Engineer: The target is a DUF1203 domain-containing protein: MTRFRCVPIPTETADRFRSAGLDDRGNPIRRVTATADGGFPCRHCLRLGQPGESMLLGSYDLPEPRGIYWTPSPIFLHARDCPRAETVDELAPIVRANALVSIRAYDAEHLCLYDLGQVCAGSEAEGPLRRALADPRTRFVNVHTARPGCLLVRVERVPR

The starting minibinder is: MSKLTPEQQRHLYRGAKRVLAIAEKEGDDSPELKNFTKKQLKRLRRFVRDYEAGKRDFSFLYQ

A model of the two together, with the target as the first chain:
Amino acid sequence: MTRFRCVPIPTETADRFRSAGLDDRGNPIRRVTATADGGFPCRHCLRLGQPGESMLLGSYDLPEPRGIYWTPSPIFLHARDCPRAETVDELAPIVRANALVSIRAYDAEHLCLYDLGQVCAGSEAEGPLRRALADPRTRFVNVHTARPGCLLVRVERVPR
Amino acid sequence: MSKLTPEQQRHLYRGAKRVLAIAEKEGDDSPELKNFTKKQLKRLRRFVRDYEAGKRDFSFLYQ
Repeated sequence: MTRFRCVPIPTETADRFRSAGLDDRGNPIRRVTATADGGFPCRHCLRLGQPGESMLLGSYDLPEPRGIYWTPSPIFLHARDCPRAETVDELAPIVRANALVSIRAYDAEHLCLYDLGQVCAGSEAEGPLRRALADPRTRFVNVHTARPGCLLVRVERVPR
Repeated sequence: MSKLTPEQQRHLYRGAKRVLAIAEKEGDDSPELKNFTKKQLKRLRRFVRDYEAGKRDFSFLYQ
């Protein structure tokens, strides 16, 4: 069974968003209070913002893919200093909790491998994710929310 | 990657200049700056000053 890790955004990005109040595109970062609806997935600790927690919303420059398939993404993260919480061999909580996700596999040239893509409930994403990572063409996977298209987490194979 | 790319620095500079123009015109307590703390505004002033002076070490933005 192909092993994987869910890779959060870098702590330096989270720290910069918190300290400067501007995102990767120079936009003012918005502060919002999380509600019970679960719409506040933190991309640093990979857990949902709980009701009453202060969250930051800003544009993040995805490091990969580069070129034609590159896009920035809106992300939430905790305003407080939260831990960077990579997961191994399990879905990130923010993926599992999402109603509908888009799995996007990319090759060594950063081209999207459409035949390995999948849209599914976040709770059902592990199988499609492992299948995409088992294909030798796949260099990495990004998991996005399906409807707004925002990055949730990067996923990589883990050596045996 | 810990460091801002030159493109990100240009975006940050333009955004910081817009924010600081509001602060200059209306003061740091302007309702348009409600999402910025005084500490953040101080950091943005330092960033703009250093960027215009040609300095490119911005590690203070994540300390």

Analyst: All structures here are computed rather than measured, so every effect on binding is a prediction.

Engineer: Binder Ala16, in the first helix, only grazes target Leu22. Does A16L improve binding, or is it a liability?

Analyst: It's a severe predicted liability. The mutant has no reliable placement on the target, so there are no new contacts to read. Leucine may need more room than this spot offers.

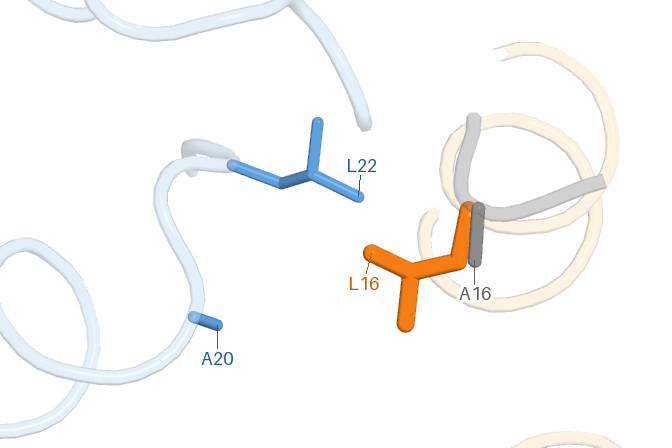
A16L is overlaid on the earlier pose near target Ala20 and Leu22, with the old side chain gray, the new one orange and target residues blue. These views use one predicted model apiece and draw its polar contacts as dashes; the text counts only contacts that most of the models share.

Engineer: Binder Glu7 forms a salt bridge with target Arg25, and binder Phe36, in a loop, rests against target Gly21, Leu22 and Pro28. How does E7N with F36A compare with the running best?

Analyst: It falls short in predicted affinity, and no convincing complex emerges. It gives up a charge pair and an aromatic contact together, so neither swap can be blamed alone.

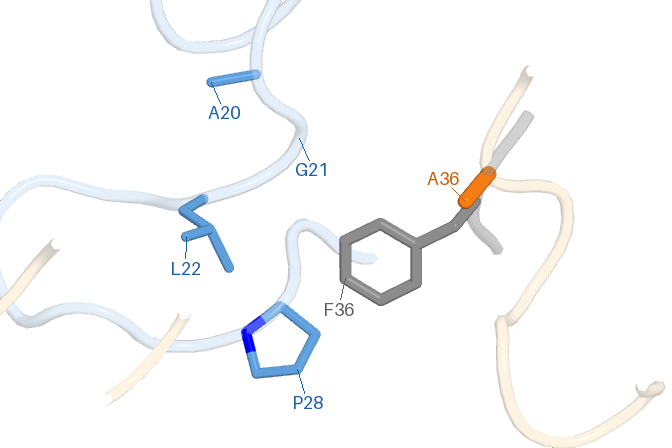
F36A is shown with target Ala20, Gly21, Leu22 and Pro28.

Engineer: Binder Arg43, in the second helix, lies against target Ser19. R43H: keep or toss?

Analyst: Keep; predicted binding improves, making this the running best. Histidine still touches Ser19 and adds a hydrogen bond to its backbone. The shorter, stiffer side chain probably holds a polar group at a better distance.

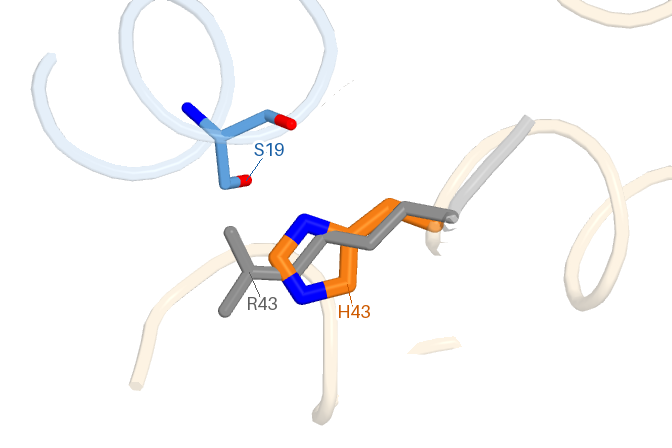
R43H is shown with target Ser19.

Engineer: Binder Leu4, in the opening loop, leans on target Arg16. Does L4E help or hurt?

Analyst: It hurts predicted binding badly. Glutamate keeps that contact and adds a salt bridge, while binder Lys3 reaches target Glu12. Binder His43 stops packing against target Ser19, but the contacts don't readily explain so large a drop.

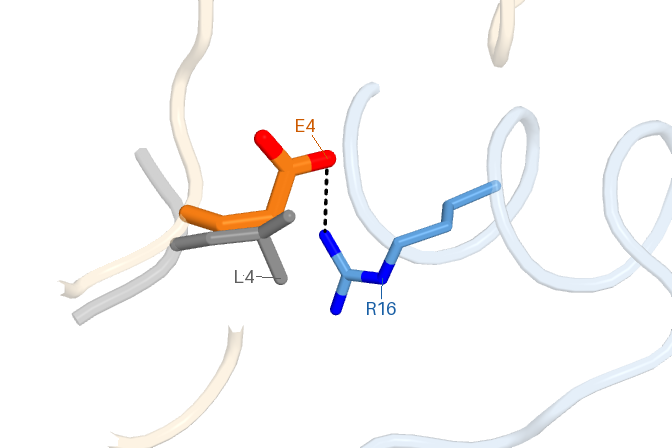
L4E is shown with target Arg16.

Engineer: Binder Lys17, in the first helix, has no lasting contact with the target. How does K17R compare with the running best?

Analyst: It matches closely in predicted affinity and isn't carried forward. Arginine keeps the charge and doesn't engage the target either. A hydrogen bond appears between the backbone of binder Ser2 and target Arg16, without evident benefit.

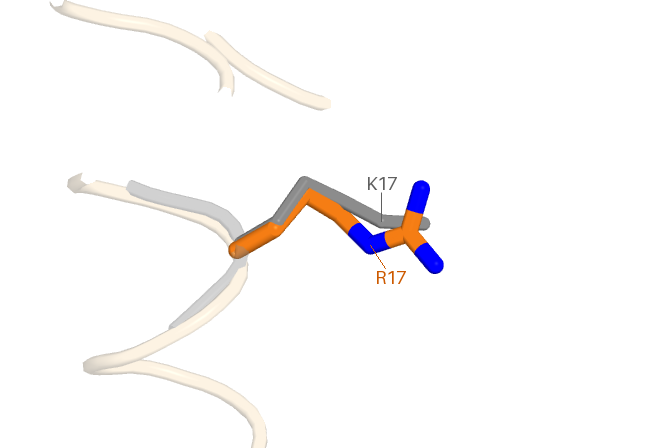
K17R is shown with no target residue close enough to draw.

Engineer: Binder Glu52, in the second helix, also lacks a stable partner on the target. E52R: keep or toss?

Analyst: Either. Predicted binding is about the same, so Glu52 stays. Arginine finds no partner, which probably explains why reversing the charge matters so little.

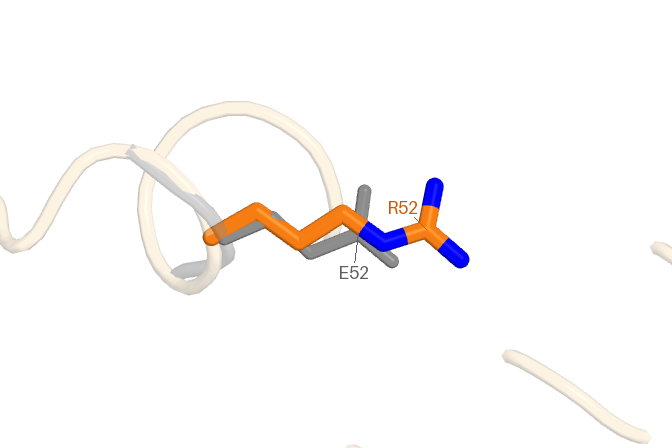
E52R is shown with no target residue in drawing range.

Engineer: Binder Phe36 covers target Gly21, Leu22 and Pro28. Is F36S an improvement or a liability?

Analyst: A predicted liability. Serine makes no lasting contact there. It is probably too small and polar to replace a broad ring on this largely nonpolar patch.

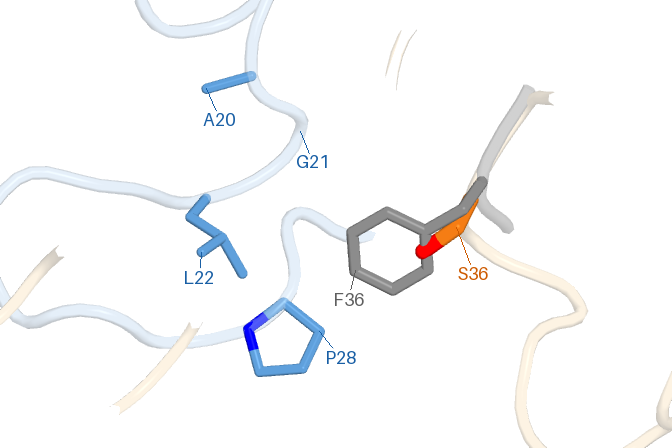
F36S is shown with target Ala20, Gly21, Leu22 and Pro28.

Engineer: F36K replaces the same ring, over the same patch, with lysine. How does that mutant compare with the running best?

Analyst: It falls far short in predicted affinity, with no dependable bound arrangement. Lysine is long but has no flat face, and burying its charge against nonpolar groups is likely to be costly.

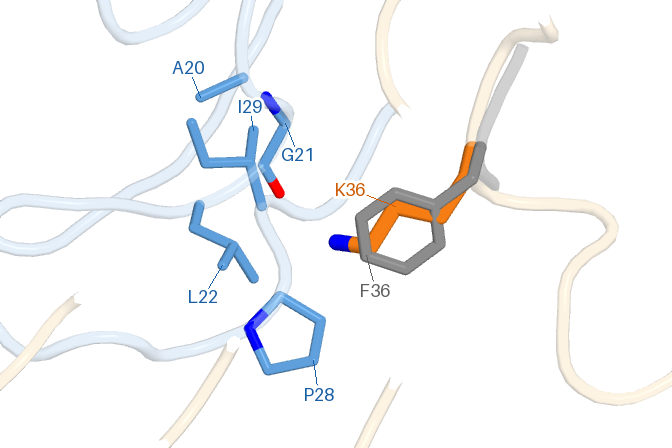
F36K is overlaid on the earlier pose near target Gly21, Leu22, Pro28 and Ile29.

Engineer: Binder Gln40, in the second helix, hydrogen bonds to the backbone of target Arg18 and touches target Ala20. Q40T: keep or toss?

Analyst: Toss; modelled binding worsens. Threonine retains the Ala20 contact but loses the hydrogen bond, probably because its hydroxyl cannot reach as far as glutamine's amide.

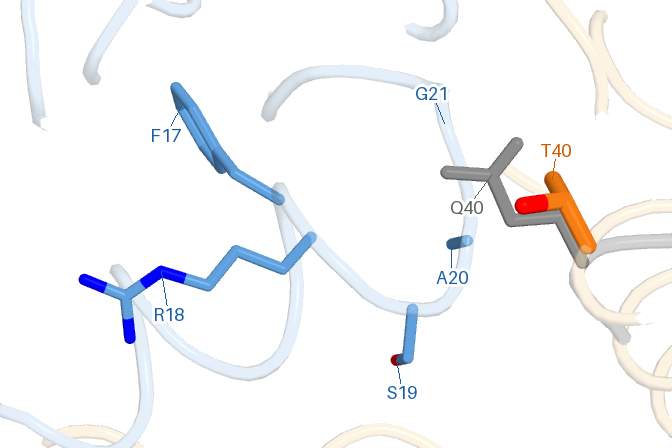
Q40T is shown with the target stretch from Phe17 to Gly21.

Engineer: Q40S puts serine in place of that glutamine, beside target Arg18 and Ala20. Does it help or hurt?

Analyst: It hurts predicted binding. Serine also touches Ala20 and misses the backbone bond, and binder His43 loses both its interactions with target Ser19. Polarity without length seems insufficient.

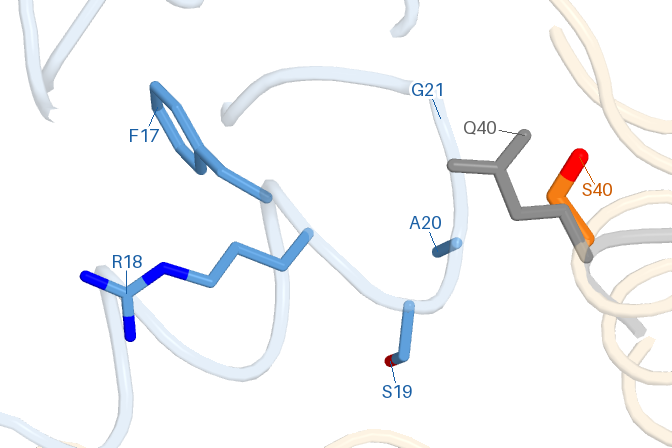
Q40S is shown with target Phe17 through Gly21.

Engineer: Binder His11, in the first helix, lies against target Arg25 and hydrogen bonds to it. How does H11Y measure up to the running best?

Analyst: It falls short in computed affinity. Tyrosine makes both kinds of contact with Arg25 too, so the contacts leave this loss unexplained.

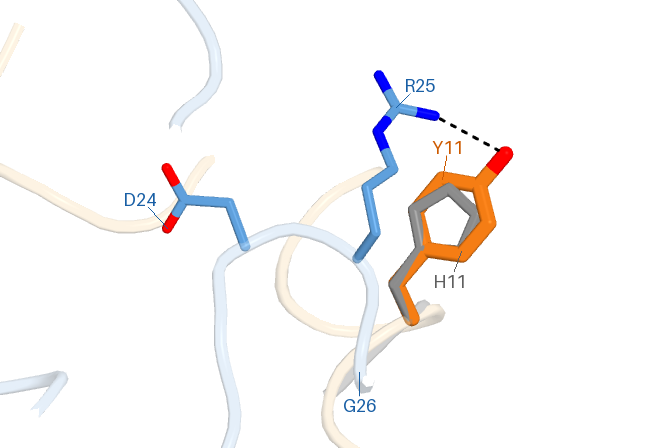
H11Y is shown with target Asp24, Arg25 and Gly26.

Engineer: Binder Leu4 rests on target Arg16. L4R: keep or toss?

Analyst: Toss; binding is expected to weaken. The new arginine touches Arg16 and bonds to its backbone, but brings two positive charges together. Binder His43 lets go of target Ser19, and binder Gln40 shifts its hydrogen bond from the backbone of target Arg18 to that of Ser19. Both repulsion and this rearrangement may contribute.

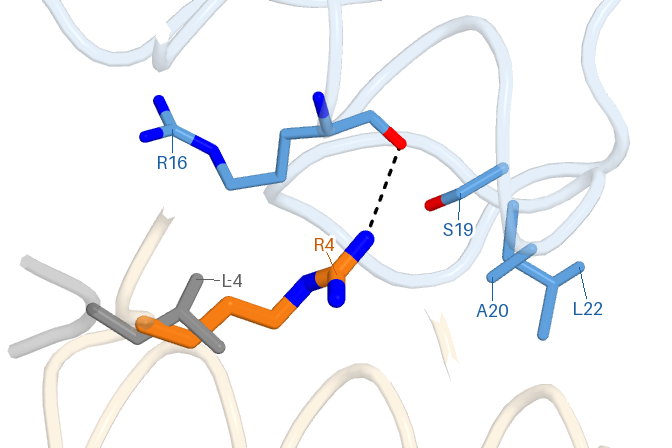
L4R is shown with target Arg16, Ser19, Ala20 and Leu22.

Engineer: Binder Gln40 reaches target Ala20 and the backbone of target Arg18. Does Q40V improve binding, or is it a liability?

Analyst: It's a predicted liability. Valine nestles against target Ser19 and Ala20, but its side chain cannot hydrogen bond. Threonine, serine and valine all lose the Arg18 bond, which suggests that it matters.

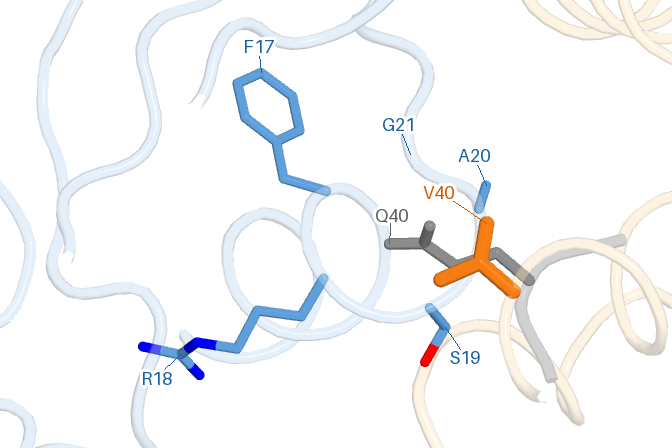
Q40V is shown with target Phe17 through Gly21.

Engineer: In the running best, binder Ser2 touches target Pro10, and binder Leu4 touches target Arg16. How does S2H with L4E compare?

Analyst: It falls far short in predicted affinity. Binder His2 finds no stable contact, while Glu4 lies against Arg16 and forms a salt bridge. Binder Leu12 also meets that arginine. These contacts don't explain the loss, but L4E alone fares similarly in this design, so S2H need not be responsible.

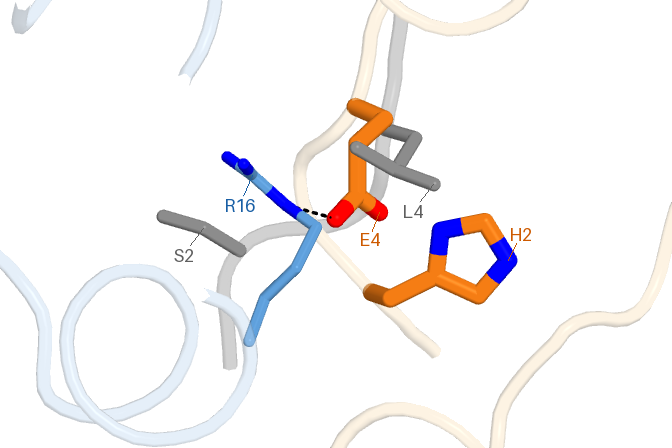
S2H with L4E is shown near target Arg16, with the old binder overlaid on the new pose.

Engineer: Neither binder Lys34, in a loop, nor binder Phe47, in the second helix, consistently touches the target. K34E with F47I: keep or toss?

Analyst: Keep; predicted binding improves, and both join R43H in the running best. Glu34 has no lasting target contact, and Ile47 just brushes target Ala20. Elsewhere, binder Leu61 gains packing against target Ser19, and binder Tyr62 hydrogen bonds to target Arg16. The binder's tail may settle better, though neither swap can be credited separately.

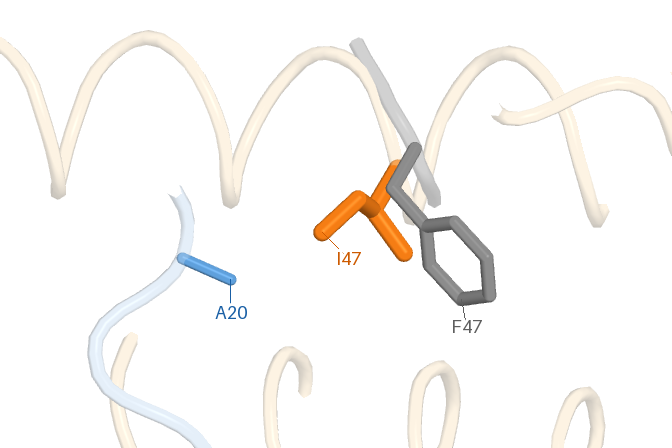
F47I is shown with target Ala20.

Engineer: Binder Phe36 still sits over target Gly21, Leu22 and Pro28. Does F36E help or hurt?

Analyst: It hurts predicted binding greatly, and the mutant cannot be placed reliably. Both charges fare poorly here, which points to a need for nonpolar surface.

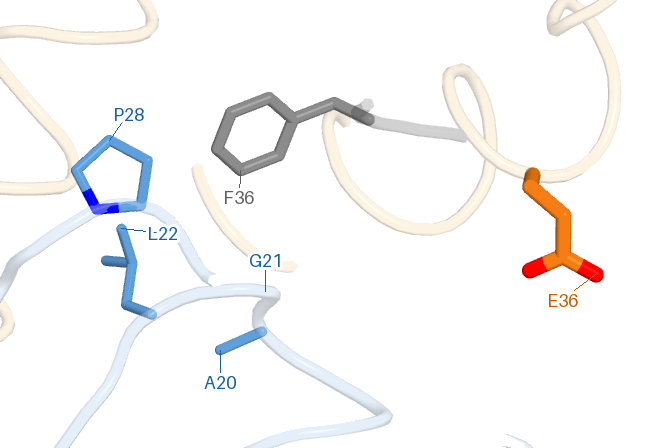
F36E is overlaid on the earlier pose near target Ala20, Gly21, Leu22 and Pro28.

Engineer: Binder Ser2 now touches target Glu12 and hydrogen bonds to it. How does S2R compare with the running best?

Analyst: It's a close match in predicted affinity, so Ser2 stays. Arginine only skims target Glu12 and Pro63, forming no salt bridge. This end of the chain may be too mobile for the lost bond to count for much.

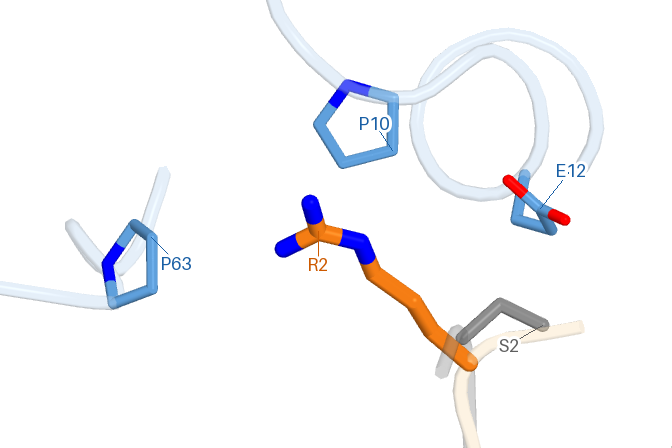
S2R is shown with target Pro10, Glu12 and Pro63.

Engineer: Binder Leu61, in the tail, lies against target Arg16, Ser19 and Ala20, and its backbone hydrogen bonds to Ser19. L61S: keep or toss?

Analyst: Toss; computed binding worsens. Serine scarcely reaches Ser19. Binder Phe60 picks up target Arg16, but binder Gln40 loses target Ala20, and binder Tyr62 loses target Glu12 and Asp15. Leucine's bulk probably anchors the tail and steadies nearby contacts.

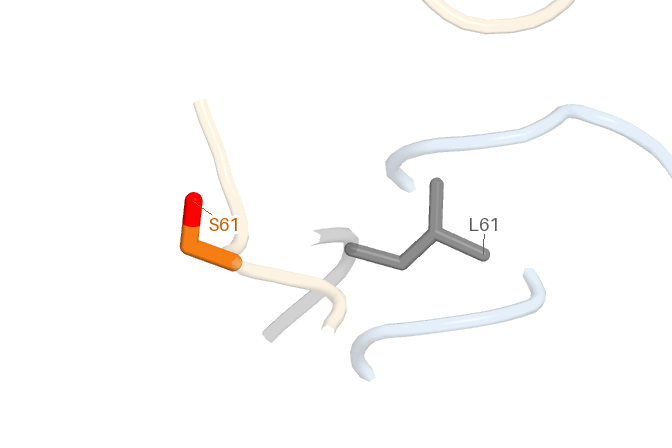
L61S is shown with the old binder overlaid on the new pose and no target residue close enough to draw.

Engineer: Binder Leu4 still leans on target Arg16. With K34E and F47I present, does L4E improve binding, or is it a liability?

Analyst: It improves predicted binding greatly, and this mutant becomes the running best. Glu4 again touches Arg16 and forms a salt bridge, and binder Lys3 meets target Glu12. Binder Ser2 stops packing against Glu12, and binder Tyr62 loses its bond to Arg16.

The same salt bridge appears in both unfavorable L4E mutants, so it cannot explain the reversal alone. K34E, F47I or both may let the binder accommodate it. Binder His43 does keep its packing on target Ser19 here, but the contacts don't establish a mechanism.

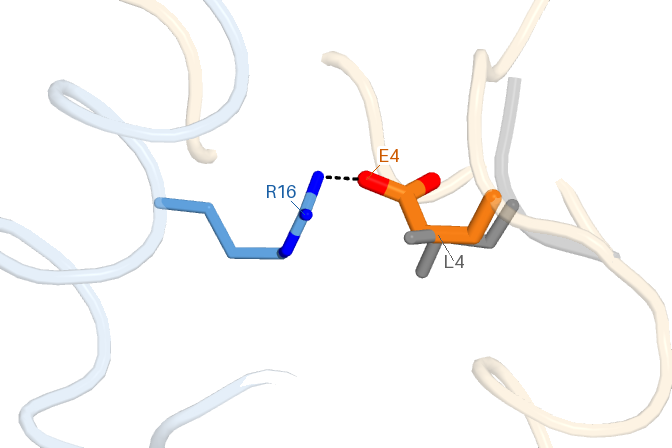
L4E is shown beside target Arg16.

Engineer: Which design is best overall?

Analyst: The one carrying L4E, K34E, R43H and F47I, which has a confidently modelled interface and is predicted to bind far better than the start: MSKETPEQQRHLYRGAKRVLAIAEKEGDDSPELENFTKKQLKHLRRIVRDYEAGKRDFSFLYQ

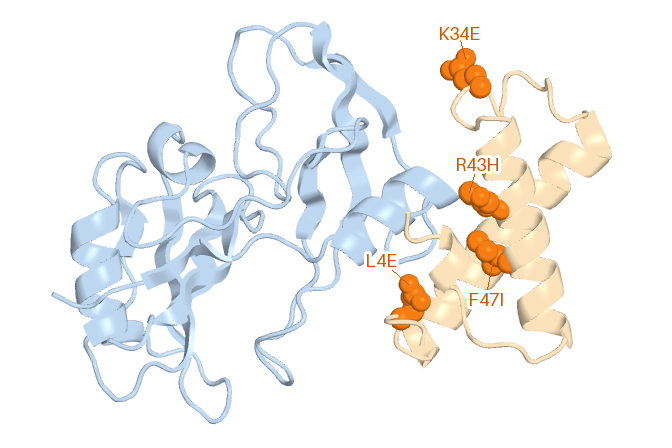
The whole final complex is shown with the target pale blue, the binder pale orange and the side chains that differ from the start as orange spheres.

Engineer: What does this target want from a binder?

Analyst: The predictions favor bulky nonpolar anchors: binder Phe36 on target Gly21, Leu22 and Pro28, and binder Leu61 on target Arg16, Ser19 and Ala20. They also favor polar side chains that reach the target's backbone, with binder Gln40 bonding to target Arg18 and binder His43 to target Ser19.

At target Arg25, binder His11 is preferred to tyrosine, and binder Glu7 supplies a salt bridge whose separate value is unknown. Binder Leu12 and Leu44 cover target Leu22, though no mutant probes them. Glutamate at binder position 4, facing target Arg16, is favored only in the design carrying Glu34 and Ile47, so a rejected swap can deserve another look after other positions change.

The predictions argue against small or charged residues at binder position 36, short side chains at 40, serine at 61, leucine at 16 and arginine at 4. Arginine at binder position 2, 17 or 52 makes little predicted difference.